Nanobody replacements at a PKD domain of human polycystin-1

This site on a PKD domain of human polycystin-1 poses a problem of mixed chemistry. Its strands and loops place glutamates beside leucines, histidines and small hydroxyl-bearing residues, so a binder must cover nonpolar surface while leaving charged and polar groups with either water or a partner.

The target sequence is: GWLMVAASPNPAAVNTSVTLSAELAGGSGVVYTWSLEEGLSWETSEPFTTHSFPTPGLHLVTMTAGNPLGSANATVEVDVQVPVSGL

The starting nanobody (VHH) sequence is: QVQLVETGGGLVQPGGSLRLSCTASGFTFSSSAMNWVRQAPGKGLEWLSSIGKKGGLTLYADSVKGRFTISRDNAKNTLYLQMNSLQPDDTAVYFCAKKGPRAWYGGFGYWGQGTQVTVSS

In silico complex, binder last:
Amino acid sequence: GWLMVAASPNPAAVNTSVTLSAELAGGSGVVYTWSLEEGLSWETSEPFTTHSFPTPGLHLVTMTAGNPLGSANATVEVDVQVPVSGL
Amino acid sequence: QVQLVETGGGLVQPGGSLRLSCTASGFTFSSSAMNWVRQAPGKGLEWLSSIGKKGGLTLYADSVKGRFTISRDNAKNTLYLQMNSLQPDDTAVYFCAKKGPRAWYGGFGYWGQGTQVTVSS
Repeated sequence: GWLMVAASPNPAAVNTSVTLSAELAGGSGVVYTWSLEEGLSWETSEPFTTHSFPTPGLHLVTMTAGNPLGSANATVEVDVQVPVSGL
Repeated sequence: QVQLVETGGGLVQPGGSLRLSCTASGFTFSSSAMNWVRQAPGKGLEWLSSIGKKGGLTLYADSVKGRFTISRDNAKNTLYLQMNSLQPDDTAVYFCAKKGPRAWYGGFGYWGQGTQVTVSS
């Protein structure tokens, strides 16, 4: 099977909602774990979640899809920027 | 054995502040992200905040953002929650929590006994 994770929008502005989404070839009863740096994570039953990044920079997000029979993961880099402002 | 002990709860008037502490033992604290959750009377568990193992990354629920501050002291194996601008809806038992080895089931594997916070005039 195959497994992918995507982030939209990417690049994203600080403090704006980014949708993280998973696509996988199959599996039942799947729990999705969304992991940031330093061991931070949360879980969803849906193959998507939203997150707002408060600091600029490149943020690595790892998605792990799993059930009692096994798990697999994929990663995406979210490029978070402060929008250009005038004068 | 993983042990988490919350302290610092109490009765406070609306607008007041409290600082909760959670002392950890039985695991390598500095290698684990840590979390605060709460349970109001008759409600389910509500995640409030998370902090990465180095203390450099923090996450907050919208309901507490700007009012609560999570921090940690890895030398003292202690997690903190500074709670400002408390309101009656913040009344709950507050728990520190650590994810267990079965992350793919979701939720937190280890909890303290909790500390009661009551906000009432």

All structures and the effects of all sequence changes are inferred from computed models, not measured. Numbering is sequential along each chain and follows no antibody convention. Each variant is built on and compared with the baseline, the best design so far, and replacements always refer to the binder.

Variant 1 is G55R+L59M, both in CDR2, where G55 makes a backbone hydrogen bond to target E38 and L59 rests against target L40 and H51. It is a poorer predicted binder than the start. No reliable binding geometry emerges, so the cost of losing a flexible glycine cannot be separated from that of changing the leucine.

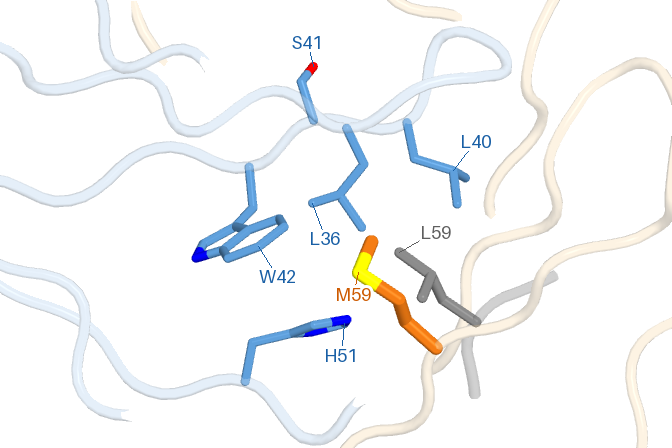
L59M beside target L36, L40, S41, W42 and H51, with the old side chain gray, the new one orange and target residues blue. The close-ups each come from a single predicted structure, whose polar contacts are dashed; the description keeps to bonds found in a majority of the models.

Variant 2, K99P, replaces a CDR3 lysine that lies against target S41 and forms a salt bridge with target E43. The predicted effect is strongly negative, and the nanobody cannot be placed with confidence. Proline removes the charge and restricts the backbone, either of which could be responsible.

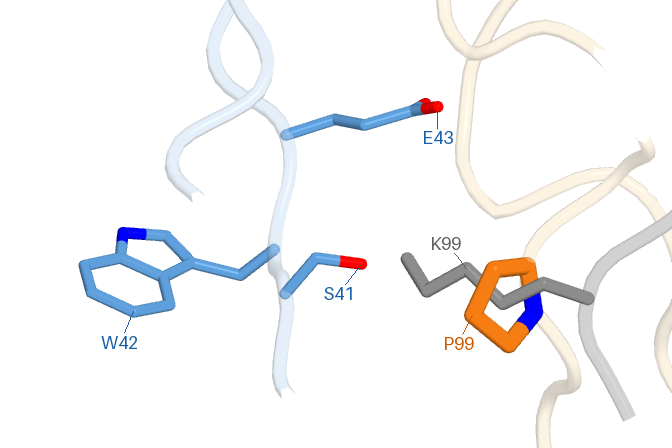
K99P with target S41, W42 and E43.

Variant 3, K54H, alters a CDR2 residue that touches target E38 and hydrogen-bonds to it through the backbone. Predicted binding is essentially unchanged, and the replacement is not kept. Histidine preserves both interactions, plausibly because neither needs the lysine amine. Elsewhere, binder A103 gains a backbone hydrogen bond to target T33, while binder K99 leaves target S41.

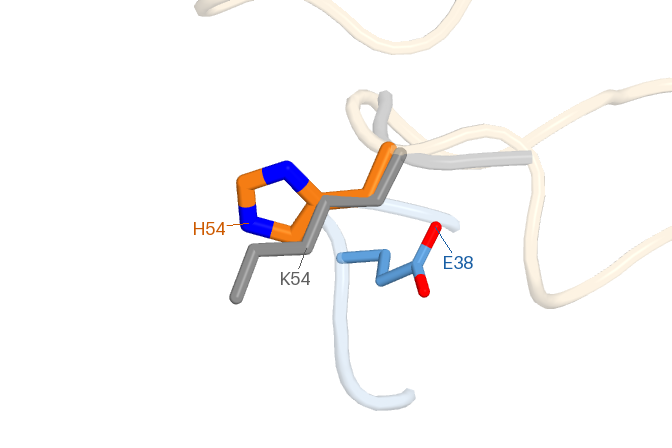
K54H with target E38.

Variant 4, K99H, returns to the lysine that meets target S41 and E43. The calculation disfavors it and gives no dependable pose. Histidine is shorter and mostly uncharged at neutral pH, so this result, together with that for proline, suggests a need for a positive group that can reach the glutamate.

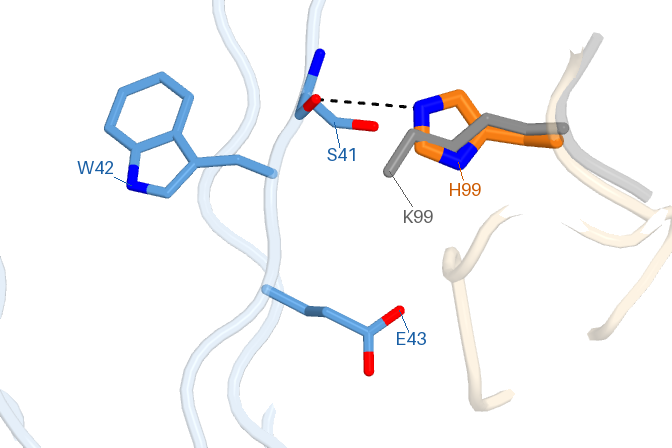
K99H with target S41, W42 and E43.

Variant 5 is K53Y in CDR2, where the lysine lies against target E38 and bonds to it through the main chain. It is a better predicted binder and becomes the baseline. Tyrosine retains the packing and the backbone-to-backbone hydrogen bond, while binder K99 loses contact with target S41. These contacts do not explain the gain.

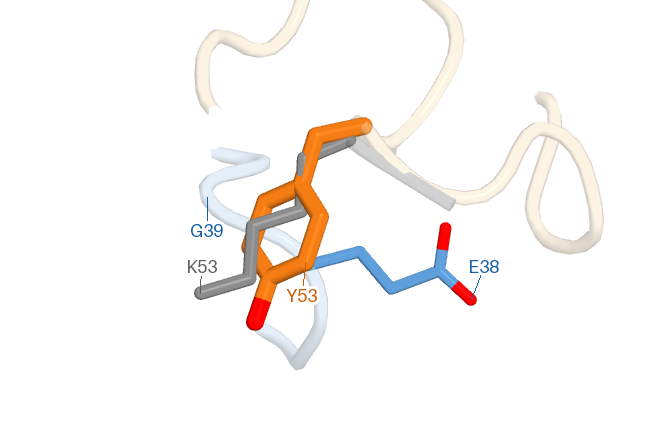
K53Y with target E38 and G39.

Variant 6, W104R, replaces a CDR3 tryptophan that covers target V31, G66 and N67. The predicted effect is negative. Arginine instead hydrogen-bonds to target S71, binder Y105 moves against target V31 and G66, and binder L59 meets target H51. These additions apparently fail to make up for the broad indole surface.

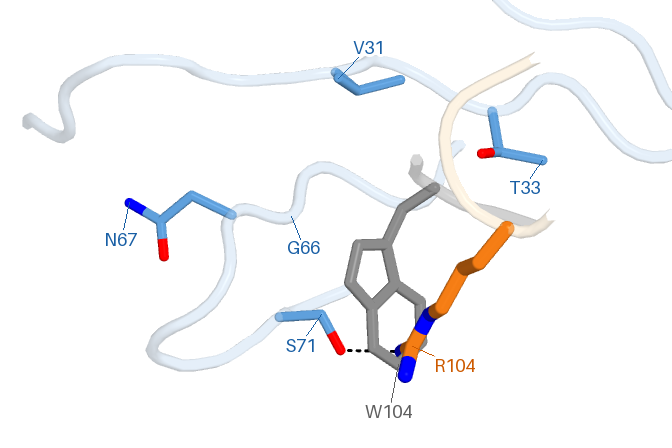
W104R with target V31, T33, G66, N67 and S71.

Variant 7, L57W+W104Q, changes the same tryptophan along with a CDR2 leucine that contacts target E37, E38 and L40. It is a much poorer predicted binder, with no trustworthy placement. Crowding at binder position 57 and lost packing at 104 are both possible causes.

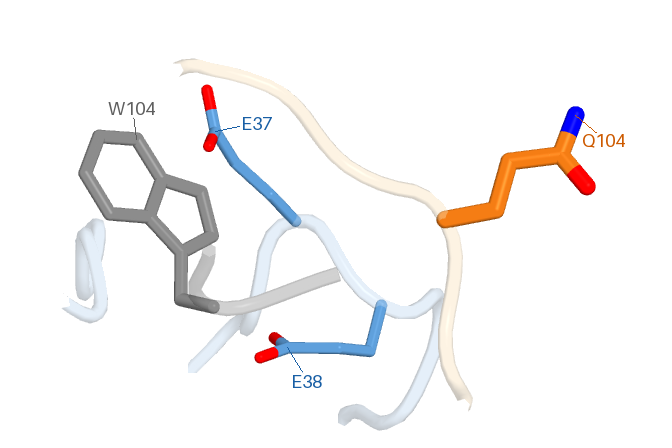
W104Q with target E37 and E38, the old binder overlaid on the new pose.

Variant 8 is G56H+W104L. Binder G56 only grazes target E38, while the tryptophan sits on target V31, G66 and N67. The pair is disfavored by the calculation. Histidine makes a backbone hydrogen bond to target E38, and binder Y105 engages target N67, but leucine scarcely reaches target V31 and T33. Reduced packing may be the cost, although neither replacement is isolated.

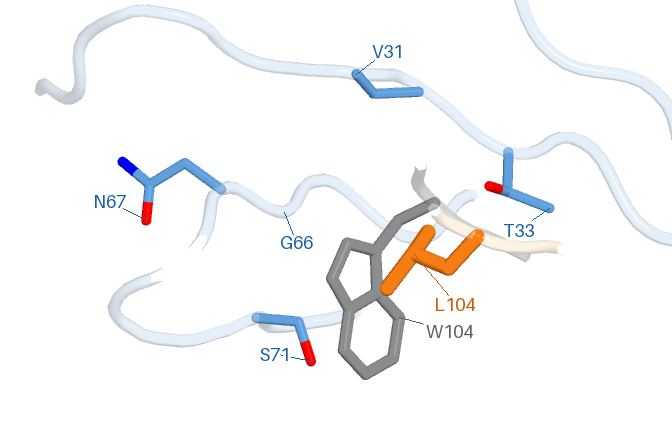
W104L with target V31, T33, G66, N67 and S71.

Variant 9, L57Y, changes only the leucine lying on target E37, E38 and L40. The predicted effect is positive, and L57Y joins K53Y in the baseline. Tyrosine spreads across target L36, E37, L40, P54 and H59 and hydrogen-bonds to target H51, which binder L59 now touches too. A ring tipped with a hydroxyl seems well suited to a nonpolar patch bordered by histidines.

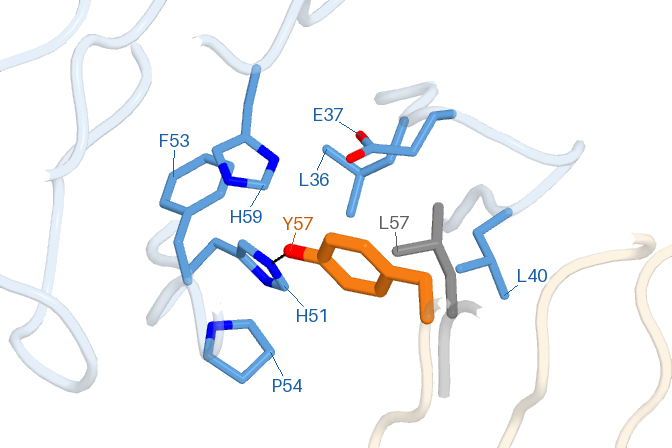
L57Y with target L36, E37, L40, H51, F53, P54 and H59.

Variant 10 applies W104R to this baseline, in which the tryptophan contacts target G66, N67 and S71. The result is a poorer predicted binder. Arginine forms a salt bridge with target E46 and the nanobody shifts. New hydrogen bonds appear, but binder A33 loses target G39, binder Y53 loses a bond to target E38, and binder Y57 loses target L36. The ion pair probably does not repay this disturbance.

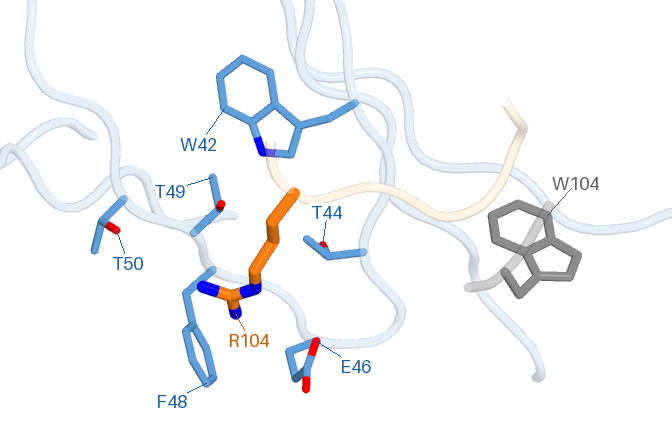
W104R with target W42, T44, E46, F48, T49 and T50, the old binder overlaid on the new pose.

Variant 11, K54Y, replaces the lysine that touches target E38 and bonds to it through the backbone. The calculation disfavors the change. Tyrosine keeps both interactions, leaving the decline unexplained. Lost charge alone is an unlikely cause, since histidine is tolerated here in the starting design.

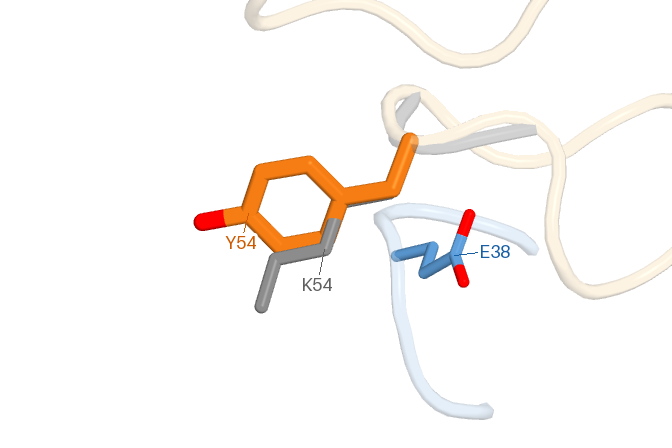
K54Y with target E38.

Variant 12, Y57R+W104M, removes the tyrosine bonded to target H51 and the tryptophan on target G66, N67 and S71. The predicted effect is large and negative. Arginine forms a salt bridge with target E37 and hydrogen bonds with target T55 and H59, while methionine makes a backbone bond to target T33. Such polar contacts compete with water and may be poor substitutes for aromatic packing at either position.

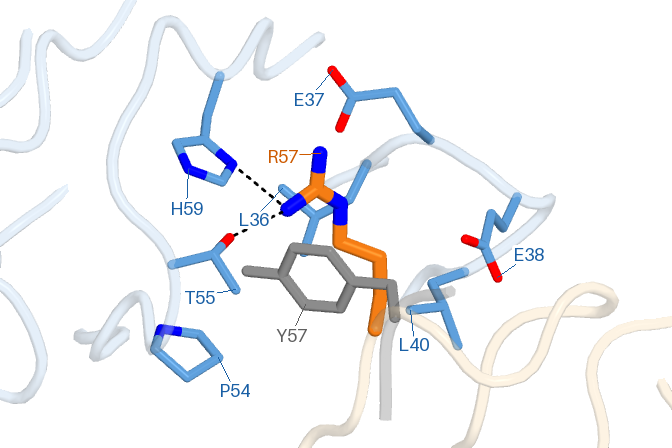
Y57R with target L36, E37, E38, L40, P54, T55 and H59.

Variant 13 is I51Y+Y57M. Binder I51 just brushes target L40, whereas binder Y57 covers the patch around it. This combination is strongly disfavored, and the calculation finds no convincing pose. Methionine lacks the ring and hydroxyl, and a bulkier residue at binder position 51 might distort CDR2, but their shares are unknown.

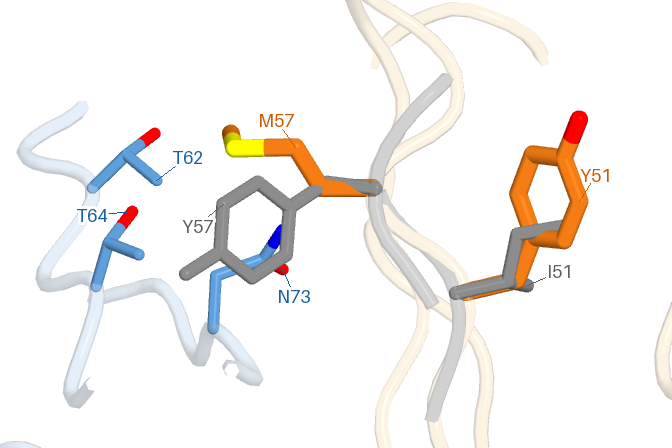
I51Y+Y57M with target T62, T64 and N73, the old binder overlaid on the new pose.

Variant 14, Y57L+W104L, puts leucine in place of both the tyrosine at target H51 and the tryptophan at target G66, N67 and S71. It is a poorer predicted binder. Binder L57 reaches only target L36 and L40, binder L104 rests on target V31, and binder G56 loses its bond to target E38. Undoing the favorable L57Y probably contributes, though both replacements may matter.

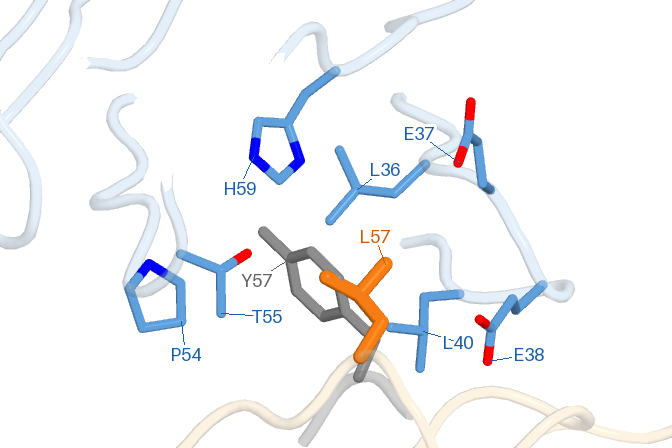
Y57L with target L36, E37, E38, L40, P54, T55 and H59.

Variant 15, G56V+W104L, changes that tryptophan and a glycine whose backbone now bonds to target E38. The predicted effect is negative. Valine hardly meets the glutamate, binder G55 loses its own bond to it, and leucine finds no lasting partner. A β-branched residue may strain the CDR2 turn, but the lost tryptophan could equally account for the result.

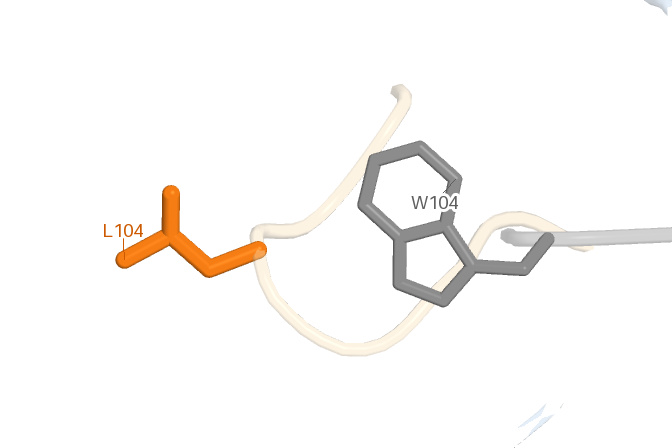
W104L, the old binder overlaid on the new pose, with no target residue near enough to draw.

Variant 16 is W104R+Y105I. The tryptophan lies on target G66, N67 and S71, while the neighboring tyrosine has no consistent contact. The pair is favored by the calculation and enters the baseline. Arginine only skims target E43, but isoleucine settles against target V31, E43, T44 and S45, and binder A103 also meets target E43. Because W104R alone is disfavored on the same background, Y105I makes the difference, probably by giving CDR3 a new place to pack.

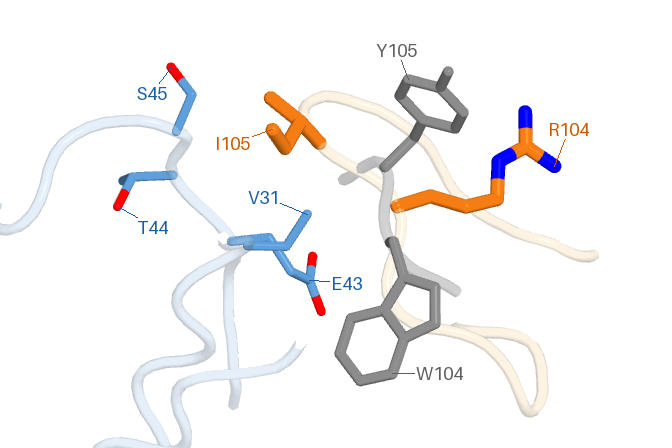
W104R+Y105I with target V31, E43, T44 and S45, the old binder overlaid on the new pose.

Variant 17, G56A, adds a methyl group to a residue whose backbone bonds to target E38. The predicted effect is neutral, and the baseline keeps glycine. Alanine preserves the bond, although binder Y53 loses one to the same glutamate. The turn appears to have room for a small side chain.

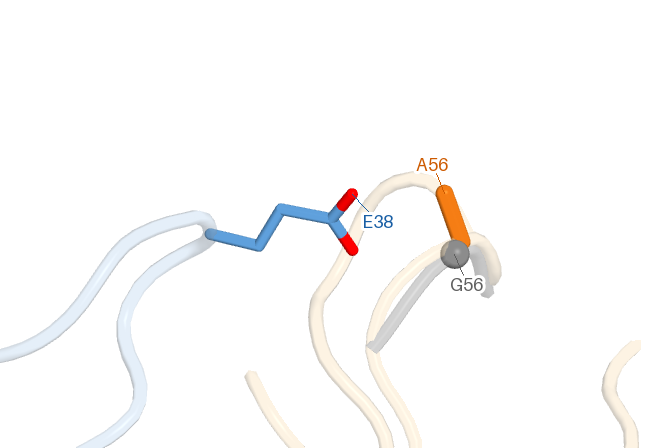
G56A with target E38.

Variant 18 applies K99P to the current baseline, where the lysine still pairs with target E43. It is a far poorer predicted binder. Proline makes no stable contact, binder A103 and I105 both leave target E43, and the isoleucine also loses target T44. New bonds from binder R102 to target T64 and from binder G106 to target E43 do not compensate. The lysine likely supports the arrangement of CDR3 as well as supplying charge.

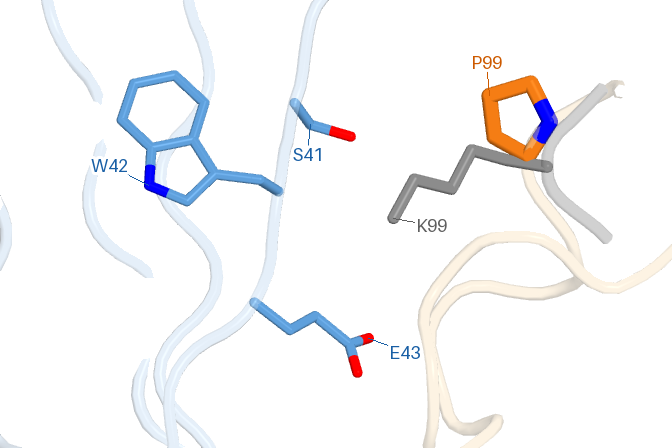
K99P with target S41, W42 and E43.

The best design is variant 16, which carries K53Y+L57Y+W104R+Y105I. It is a far better predicted binder than the start, although its modelled interface is only moderately certain.

Its sequence is: QVQLVETGGGLVQPGGSLRLSCTASGFTFSSSAMNWVRQAPGKGLEWLSSIGYKGGYTLYADSVKGRFTISRDNAKNTLYLQMNSLQPDDTAVYFCAKKGPRARIGGFGYWGQGTQVTVSS

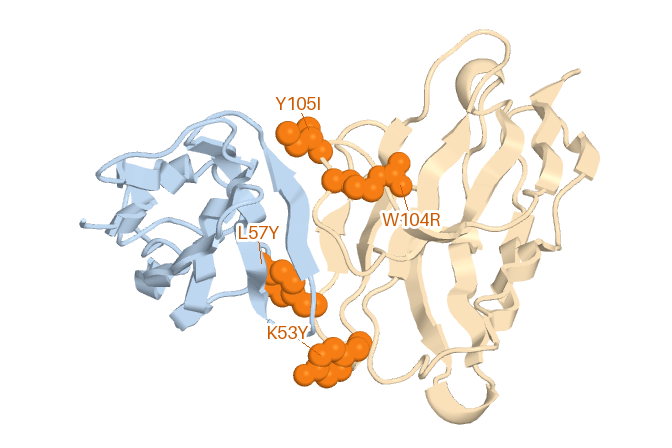
The whole final complex, with the target pale blue, the binder pale orange and side chains that differ from the start as orange spheres.

The predictions favor a binder whose CDR2 residues 53 to 56 hold target E38 through backbone hydrogen bonds, with binder A33 on target G39 and L40. In that turn, tyrosine is preferred to lysine at 53, lysine or histidine to tyrosine at 54, and glycine or alanine serves at 56. Binder position 57 is best filled by tyrosine, which covers the patch around target L36, L40 and P54 and bonds to target H51, flanked by binder L59. In CDR3, the calculation favors lysine at 99 to pair with target E43 and, alongside arginine at 104, isoleucine at 105 to pack near target V31 and T44.

The predictions argue against proline or histidine at binder position 99, and against giving up binder W104 without new packing such as that isoleucine supplies. Every variant that removes binder Y57 also fares worse, though each carries a second replacement. Despite the acidic surface, an added salt bridge does not by itself ensure better predicted binding.